# Substitutions in a helical minibinder against an ArsR family regulator

The binder covers a largely helical surface on an ArsR family transcriptional regulator from Alphaproteobacteria. Segments near both ends of the target sequence form this surface, which mixes aromatic and aliphatic side chains with polar and charged ones.

Target sequence: MTRLTRTFAALSDDTRFALVDKLIRRGELSAGTLAAETEISAPAISRHLRVLREAGVITQRAQGTHRYYAANADALRAIHGWTMDHRAFWSGSLDRLDTLIALDPEGDDR

Starting minibinder, 82 residues: SKKREKLSKAYDKYKKSREKVIKIALEIKKEGHPKKKDYKKLLKAIKKHRKAFDKLVDILHILFVALEEREEEEDDDDDDDD

Predicted complex (target, then binder):
Amino acid sequence: MTRLTRTFAALSDDTRFALVDKLIRRGELSAGTLAAETEISAPAISRHLRVLREAGVITQRAQGTHRYYAANADALRAIHGWTMDHRAFWSGSLDRLDTLIALDPEGDDR
Amino acid sequence: SKKREKLSKAYDKYKKSREKVIKIALEIKKEGHPKKKDYKKLLKAIKKHRKAFDKLVDILHILFVALEEREEEEDDDDDDDD
Repeated sequence: MTRLTRTFAALSDDTRFALVDKLIRRGELSAGTLAAETEISAPAISRHLRVLREAGVITQRAQGTHRYYAANADALRAIHGWTMDHRAFWSGSLDRLDTLIALDPEGDDR
Repeated sequence: SKKREKLSKAYDKYKKSREKVIKIALEIKKEGHPKKKDYKKLLKAIKKHRKAFDKLVDILHILFVALEEREEEEDDDDDDDD
């Protein structure tokens, strides 16, 4: 629960969303490449990547002084599956409430 | 950025609507004799929350589609040998 909440928060930023989309489509990229291609300052890119990594949305690999990042496909699949289950849960809850209200159309008089 | 505000606003609406559902559910739990009006209030809150959630899911679905397209391209790249 809390981990998925962090994941939603991490992806609910236009810059972080774009970074993850780029990593999915381009594969593993360095922080330098990400900064150059997005025209976002290096400190800002580092901060966004830290948020994404701590939420488990991307992975980091160190090679010497360079750091490389990739989208975590398993984490993205888990989020997608959870959103489908969550949607189904609320649809069921709405149906049950609609049925309850329909079975008691007058309700209590209070 | 303008796009950042759109996604951030969707997440804010998701969070606020979830909090509203929880608040109403707790109020109903504390009442000894909940009424039809109480359940209608909860239903309205859940519908609002579902709408906010669906919008957020639609945005995130873009990433899932990109992931599936990437994986299909990798499979296709391996099929062309003599």

All structures and binding outcomes here are computed predictions, and none comes from an experiment. Each mutant is built on and compared with the baseline, meaning the best design up to that point. Substitutions always refer to the binder.

## 1. K2L/E71R

The K2L/E71R mutant is predicted to bind about as tightly as the starting design, which remains the baseline. The substitutions remove a charge from a loop and reverse one in helix 2. Neither design can be placed reliably on the target, so there are no contacts to interpret.

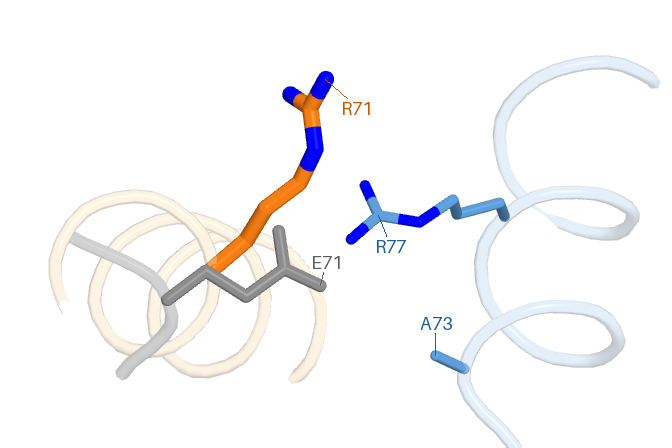
E71R is shown with target Ala73 and Arg77, with the old side chain in gray, the new one in orange and target residues in blue. Each close-up shows one of several predicted models, with close polar atoms joined by dashes; the text goes by what most predictions agree on, which may be fewer bonds.

## 2. D54E

With D54E, predicted engagement with the target intensifies. The binder now adopts a defined position, with Glu54 in helix 2 forming a salt bridge to target Arg87. Glutamate carries the same charge as aspartate but is one methylene longer, which plausibly brings the arginine within reach. This mutant becomes the baseline.

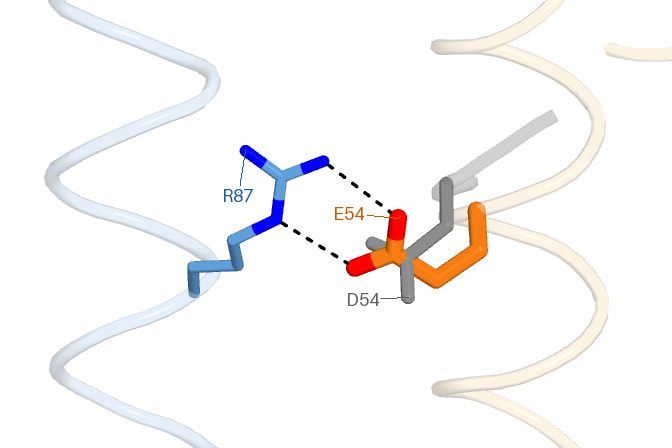
D54E is shown with target Arg87.

## 3. R4A/K36R/L43R

The R4A/K36R/L43R mutant is predicted to bind better. In helix 1, binder Arg4 only grazes target Asp14, whereas the small alanine settles against Ser12, Asp13 and Asp14. In helix 2, Arg36 keeps the lysine's hydrogen bond to the backbone of target Ile101 and also reaches Gly107. Arg43 gives up the leucine's contact with target Leu97 but forms a salt bridge with Asp98, supplying that acid with a complementary charge.

Elsewhere, binder Tyr11 gains a hydrogen bond to target Thr5, while binder Ser8 loses one to target Ser12. No substitution can be credited separately, and all three carry forward.

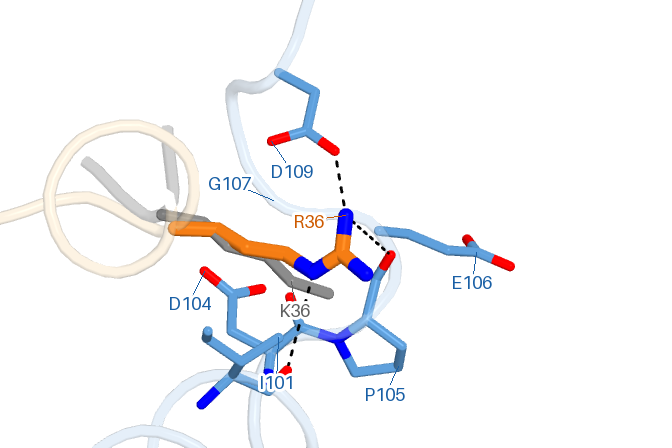
K36R is shown with target Ile101, Asp104, Gly107 and neighboring residues.

## 4. L7Y/H61E/F64Y

The L7Y/H61E/F64Y change seems to do little to predicted binding. Binder Leu7 lies against target Phe8 and Leu11, while the larger tyrosine hydrogen bonds to the Phe8 backbone and touches Leu11, Ser12 and Phe17. Binder Glu61 only brushes target His80, where the histidine has no stable partner. Binder Tyr64 trades target Ile79 and Thr83 for Arg77. Gains and losses may cancel, and the baseline stands.

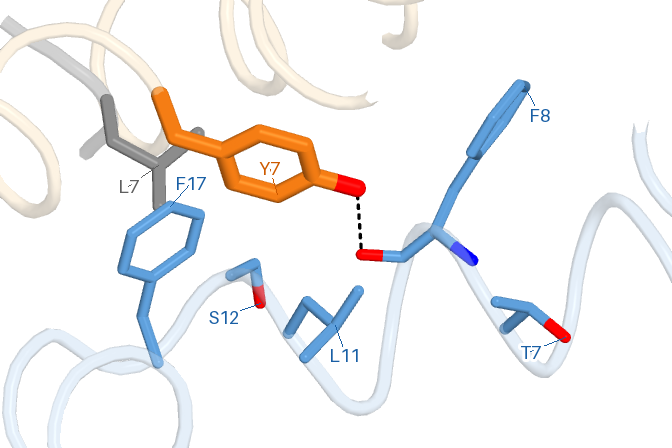
L7Y is shown with target Phe8, Leu11, Ser12 and Phe17, with the old binder superimposed on the new pose.

## 5. L7Y/F64Y

The L7Y/F64Y mutant is expected to bind about as tightly as the baseline. Binder Tyr7 again bonds to the backbone of target Phe8, and Tyr64 now meets target Leu76 and hydrogen bonds to Arg77. The similar outcome without H61E suggests that position 61 matters little here. Neither tyrosine is kept.

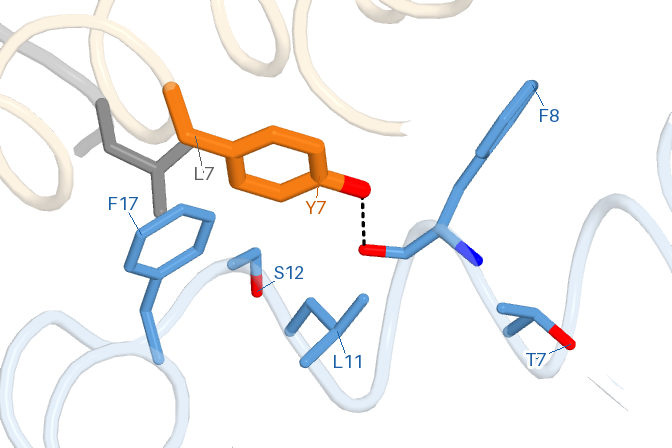
L7Y is shown with target Phe8, Leu11, Ser12 and Phe17, with the old binder overlaid on the new pose.

## 6. Y11R/I46M

With Y11R/I46M, modelled engagement fades. Binder Tyr11 rests against target Leu4, Thr5 and Phe8, whereas arginine touches Phe8 and Ala9 and loses the Thr5 hydrogen bond. Binder Met46 retains the isoleucine's contacts with target Trp90 and Leu94 and adds Ser93. Loss of the aromatic ring is a plausible cause, although this pair does not isolate it. Both are discarded.

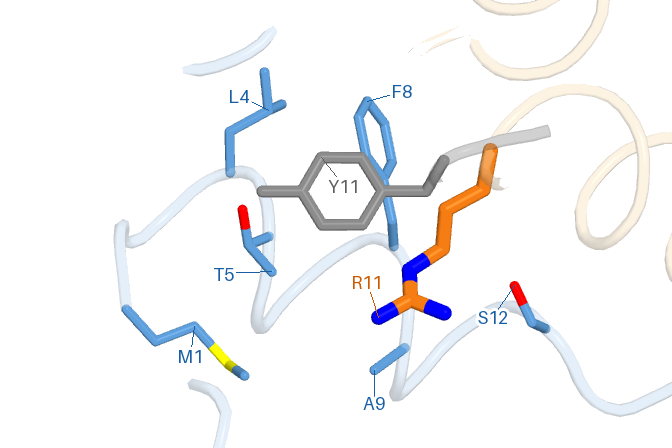
Y11R is shown with target Leu4, Thr5, Phe8 and Ala9.

## 7. R18M/F53Q

The R18M/F53Q mutant is predicted to bind far worse. Binder Phe53 lies among target Trp82, Thr83, His86 and Arg87, of which glutamine retains only His86. Position 18 has only glancing contact as either residue. A polar amide probably fills this partly aromatic patch poorly, but R18M may also contribute. Neither is retained.

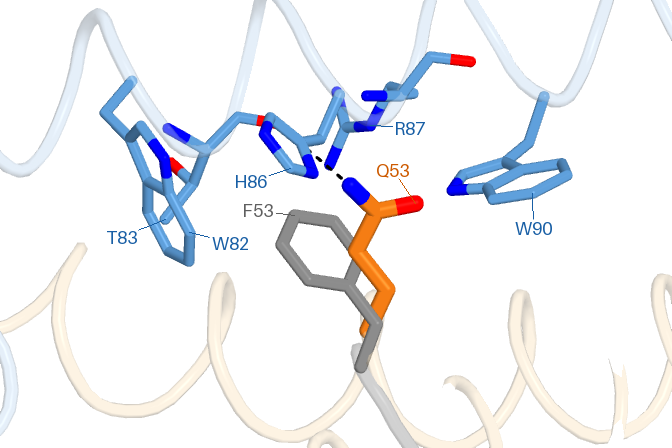
F53Q is shown with target Trp82, Thr83, His86, Arg87 and Trp90.

## 8. F64Y

F64Y alone appears to leave predicted binding much the same. The added hydroxyl makes the ring more polar, and it keeps contact with target His80 while losing Ile79 and Thr83. A new contact between binder Ile59 and target Phe17 may compensate. The baseline keeps Phe64.

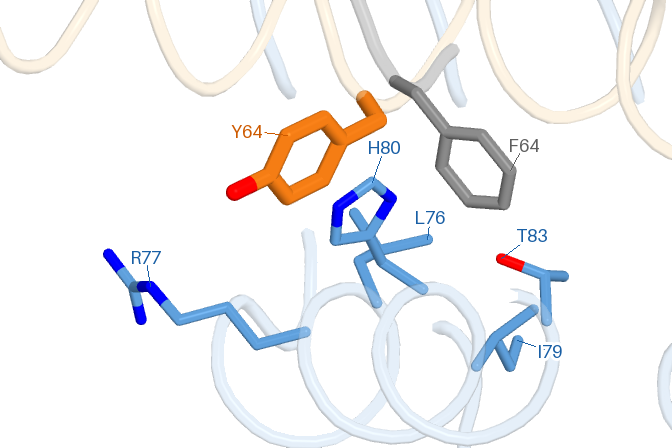
F64Y is shown with target Ile79, His80 and Thr83.

## 9. Y14Q/I62V

The Y14Q/I62V mutant is predicted to bind far more tightly than the baseline. Binder Tyr14 leans on target Trp82 and hydrogen bonds to His86, whereas glutamine merely skims them. Binder Ile62 grazes target Asp21 and Arg25, while the smaller valine finds a nonpolar partner in target Phe17.

The start of helix 1 also resettles. The backbones of binder Ala4 and Glu5 gain hydrogen bonds to target Asp14 and Ser12, respectively, and Ala4 meets target Phe17, although binder Tyr11 loses its bond to target Thr5. Smaller side chains may let the helices seat better, but their separate effects are unknown. Both enter the baseline.

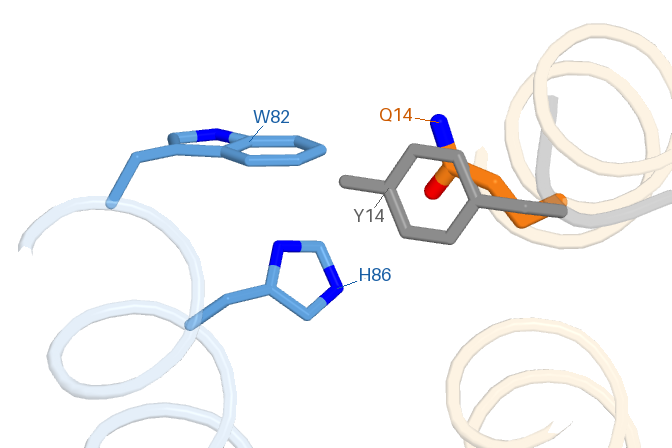
Y14Q is shown with target Trp82 and His86.

## 10. Y39L/L56F

With Y39L/L56F, computed engagement remains roughly steady. Binder Leu39 keeps target Leu97 and Ile101 but lacks the tyrosine's reach to Leu100. Binder Phe56 adds target Phe8 to the existing Trp82 contact. Both positions remain hydrophobic, which may explain the tolerance. The baseline is unchanged.

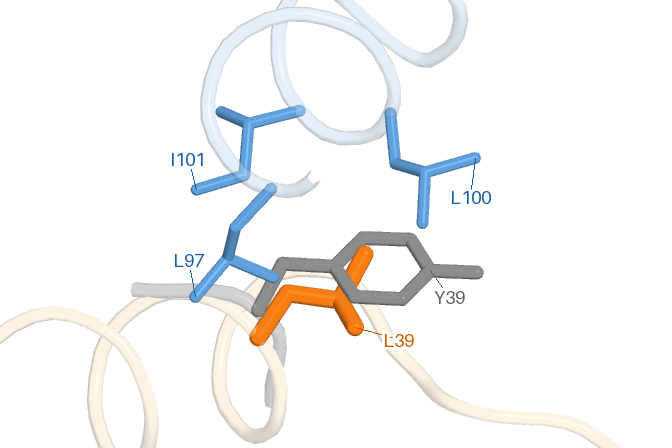
Y39L is shown with target Leu97, Leu100 and Ile101.

## 11. F64Y

On the current baseline, the F64Y mutant is predicted to bind far worse. Tyrosine again loses target Ile79 and Thr83, but now binder Glu5 and Ser8 also lose backbone hydrogen bonds to target Ser12, and binder Leu7 leaves target Phe8. Since F64Y is neutral in mutant 8, the arrangement that follows Y14Q/I62V seems less able to accommodate it. Phe64 stays.

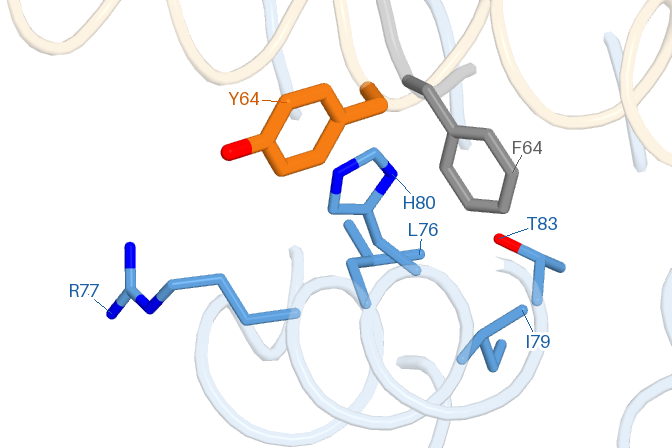
F64Y is shown with target Leu76, Arg77, Ile79, His80 and Thr83.

## 12. L67F

The L67F change seems to hurt predicted binding. Binder Leu67 fits among target Ile24, Ala73, Leu76 and Arg77, and phenylalanine loses Ile24. Binder Glu5 also loses its backbone bonds to target Ser12 and Asp14, suggesting that the bulky, flat ring shifts the binder. Leucine is retained.

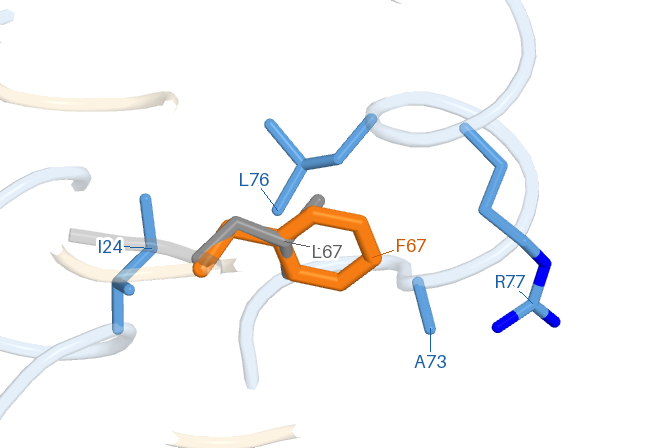
L67F is shown with target Ile24, Ala73, Leu76 and Arg77.

## 13. S8K/R50I/L56F

The S8K/R50I/L56F mutant is expected to bind less tightly than the baseline. Binder Lys8 lacks the serine's backbone hydrogen bond to target Ser12, and binder Glu5 loses its backbone bonds too. Ile50 rests against target Trp90 and Leu94, replacing a loosely engaged arginine, while Phe56 exchanges target Trp82 for Phe8. Disruption along helix 1 may outweigh the new packing. None is adopted.

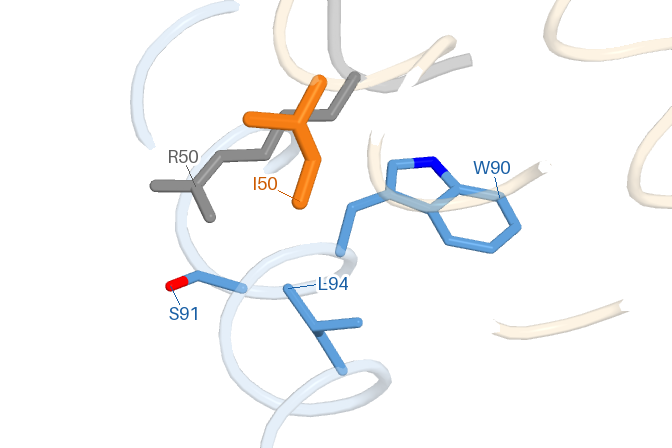
R50I is shown with target Trp90, Ser91 and Leu94.

## 14. Y11R

With Y11R alone, predicted engagement weakens. The arginine hydrogen bonds to target Thr5 and still touches Phe8, but loses Leu4 and Trp82, and the backbone bonds of binder Glu5 disappear. A flexible, charged side chain apparently cannot replace a ring in this mostly nonpolar cluster. Tyr11 stays.

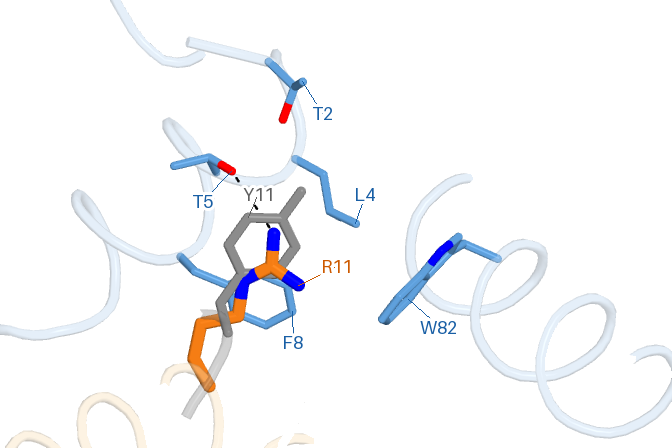
Y11R is shown with target Leu4, Thr5, Phe8 and Trp82.

## 15. K2P/Y11R

The K2P/Y11R mutant is computed to bind worse. Binder position 2 hardly reaches target Asp14 as either lysine or proline, and Arg11 repeats its contacts from mutant 14. Y11R is therefore probably enough to explain the decline, with no evident rescue by proline. The baseline stands.

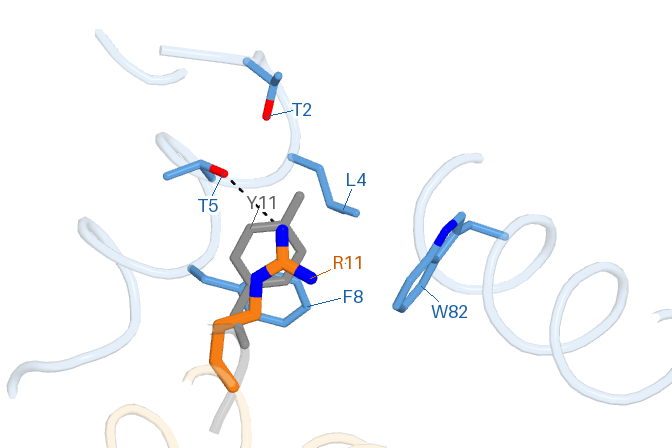
Y11R is shown with target Thr2, Leu4, Thr5, Phe8 and Trp82.

## 16. L7Y/Y39L/I46M

The L7Y/Y39L/I46M change appears to hurt predicted binding severely. Binder Tyr7 bonds to the backbone of target Phe8 and reaches Phe17, Leu39 loses target Leu100, and Met46 adds target Ser93. Binder Ala4 and Glu5 lose backbone bonds to the target loop and adjoining Asp14, while binder Lys3 approaches the similarly charged target Arg25. The tyrosine, tolerated on the earlier baseline, may displace helix 1 here, though it is not tested alone. All three are discarded.

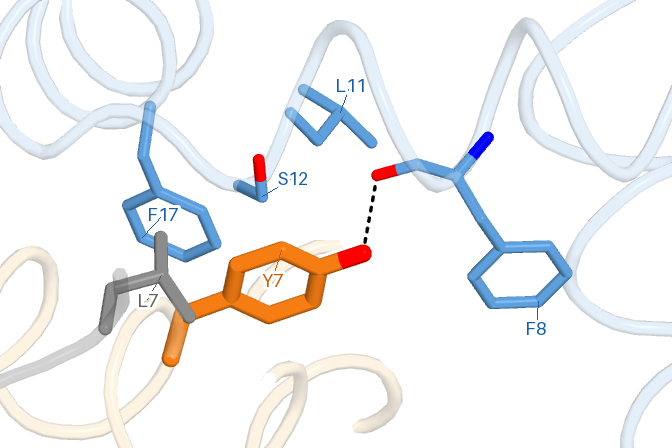
L7Y is shown with target Phe8, Leu11, Ser12 and Phe17, with the old binder superimposed on the new pose.

## 17. R50I

The R50I mutant is predicted to bind about as tightly as the baseline. Binder Arg50 only skirts target Ser91 and Leu94, whereas isoleucine lies against Trp90. This nonpolar contact brings no clear benefit, perhaps because other binder residues already cover that ring. Arg50 remains.

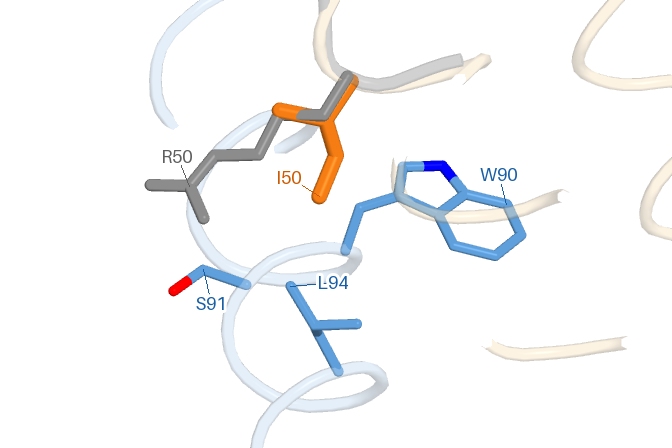
R50I is shown with target Trp90, Ser91 and Leu94.

## 18. S8K/L56F

With S8K/L56F, modelled engagement diminishes. As in mutant 13, binder positions 5 and 8 lose backbone bonds to target Ser12, and Phe56 trades target Trp82 for Phe8. Because L56F is tolerated alongside Y39L, the long lysine is the likelier cause, although neither substitution is isolated. The pair is dropped.

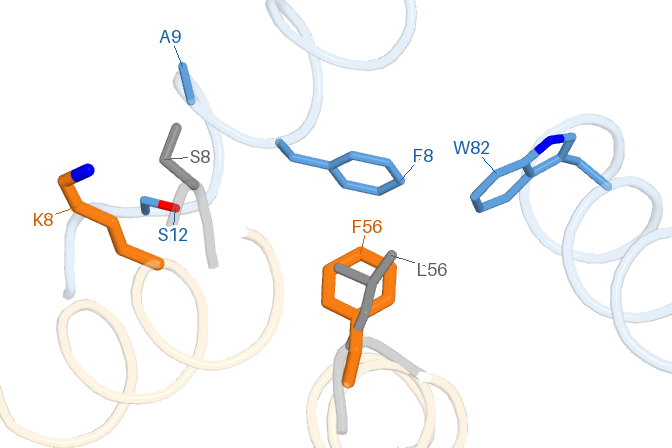
S8K and L56F are shown with target Phe8, Ala9, Ser12 and Trp82.

## 19. L7Y/L67F

The L7Y/L67F mutant is predicted to bind far worse. Binder Phe67 loses target Ile24 and Arg77. Tyr7 again reaches target Phe17, while binder Ala4 and Glu5 lose backbone bonds and binder Lys3 nears target Arg25. The decline exceeds that of L67F alone, suggesting that L7Y adds a cost in this background. Neither is kept.

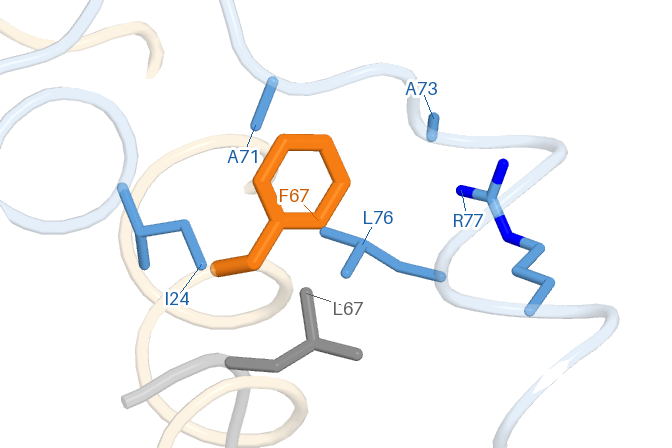
L67F is shown with target Ile24, Ala73, Leu76 and Arg77.

## Final design and what the predictions favor

The best design is mutant 9, which carries R4A/Y14Q/K36R/L43R/D54E/I62V relative to the start. Its interface is confidently modelled, and it is predicted to bind far better than the starting design.

Final sequence: SKKAEKLSKAYDKQKKSREKVIKIALEIKKEGHPKRKDYKKLRKAIKKHRKAFEKLVDILHVLFVALEEREEEEDDDDDDDD

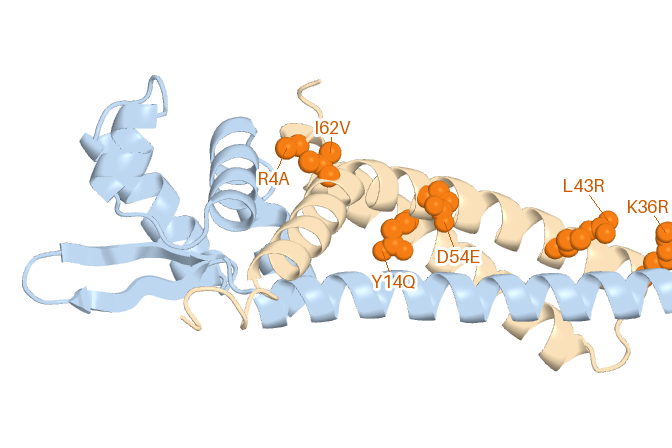
The final complex is shown with the target in pale blue, the binder in pale orange and the side chains that differ from the start as orange spheres.

The predictions favor a closely fitted hydrophobic face. Aromatic binder residues suit three patches: Tyr11 against target Leu4, Phe8 and Trp82, Phe53 against target Trp82, Thr83 and His86, and Phe64 against target Ile79, His80 and Thr83. Aliphatic Leu7 meets target Phe8 and Leu11, while binder Leu63 and Leu67 flank target Ile24. Binder Tyr39 and Ile46 cover the target's nonpolar stretch from Trp90 to Ile101.

Around this face, complementary charges are favored. The clearest case is binder Glu54 with target Arg87. Binder Arg43 pairs with target Asp98, and the model also pairs binder Lys40, Glu69 and Glu71 with target Asp109, Arg25 and Arg77, respectively. Smaller side chains at binder positions 4, 14 and 62 accompany predicted gains, though only as parts of combined substitutions.

Once helix 1 forms backbone hydrogen bonds with target Ser12 and Asp14, the predictions favor leaving that fit undisturbed. They argue against arginine at binder position 11, tyrosine at 64 and phenylalanine at 67, and, from combinations only, against bulkier residues at 7 and 8 or glutamine at 53. A substitution tolerated on one baseline may be costly on another.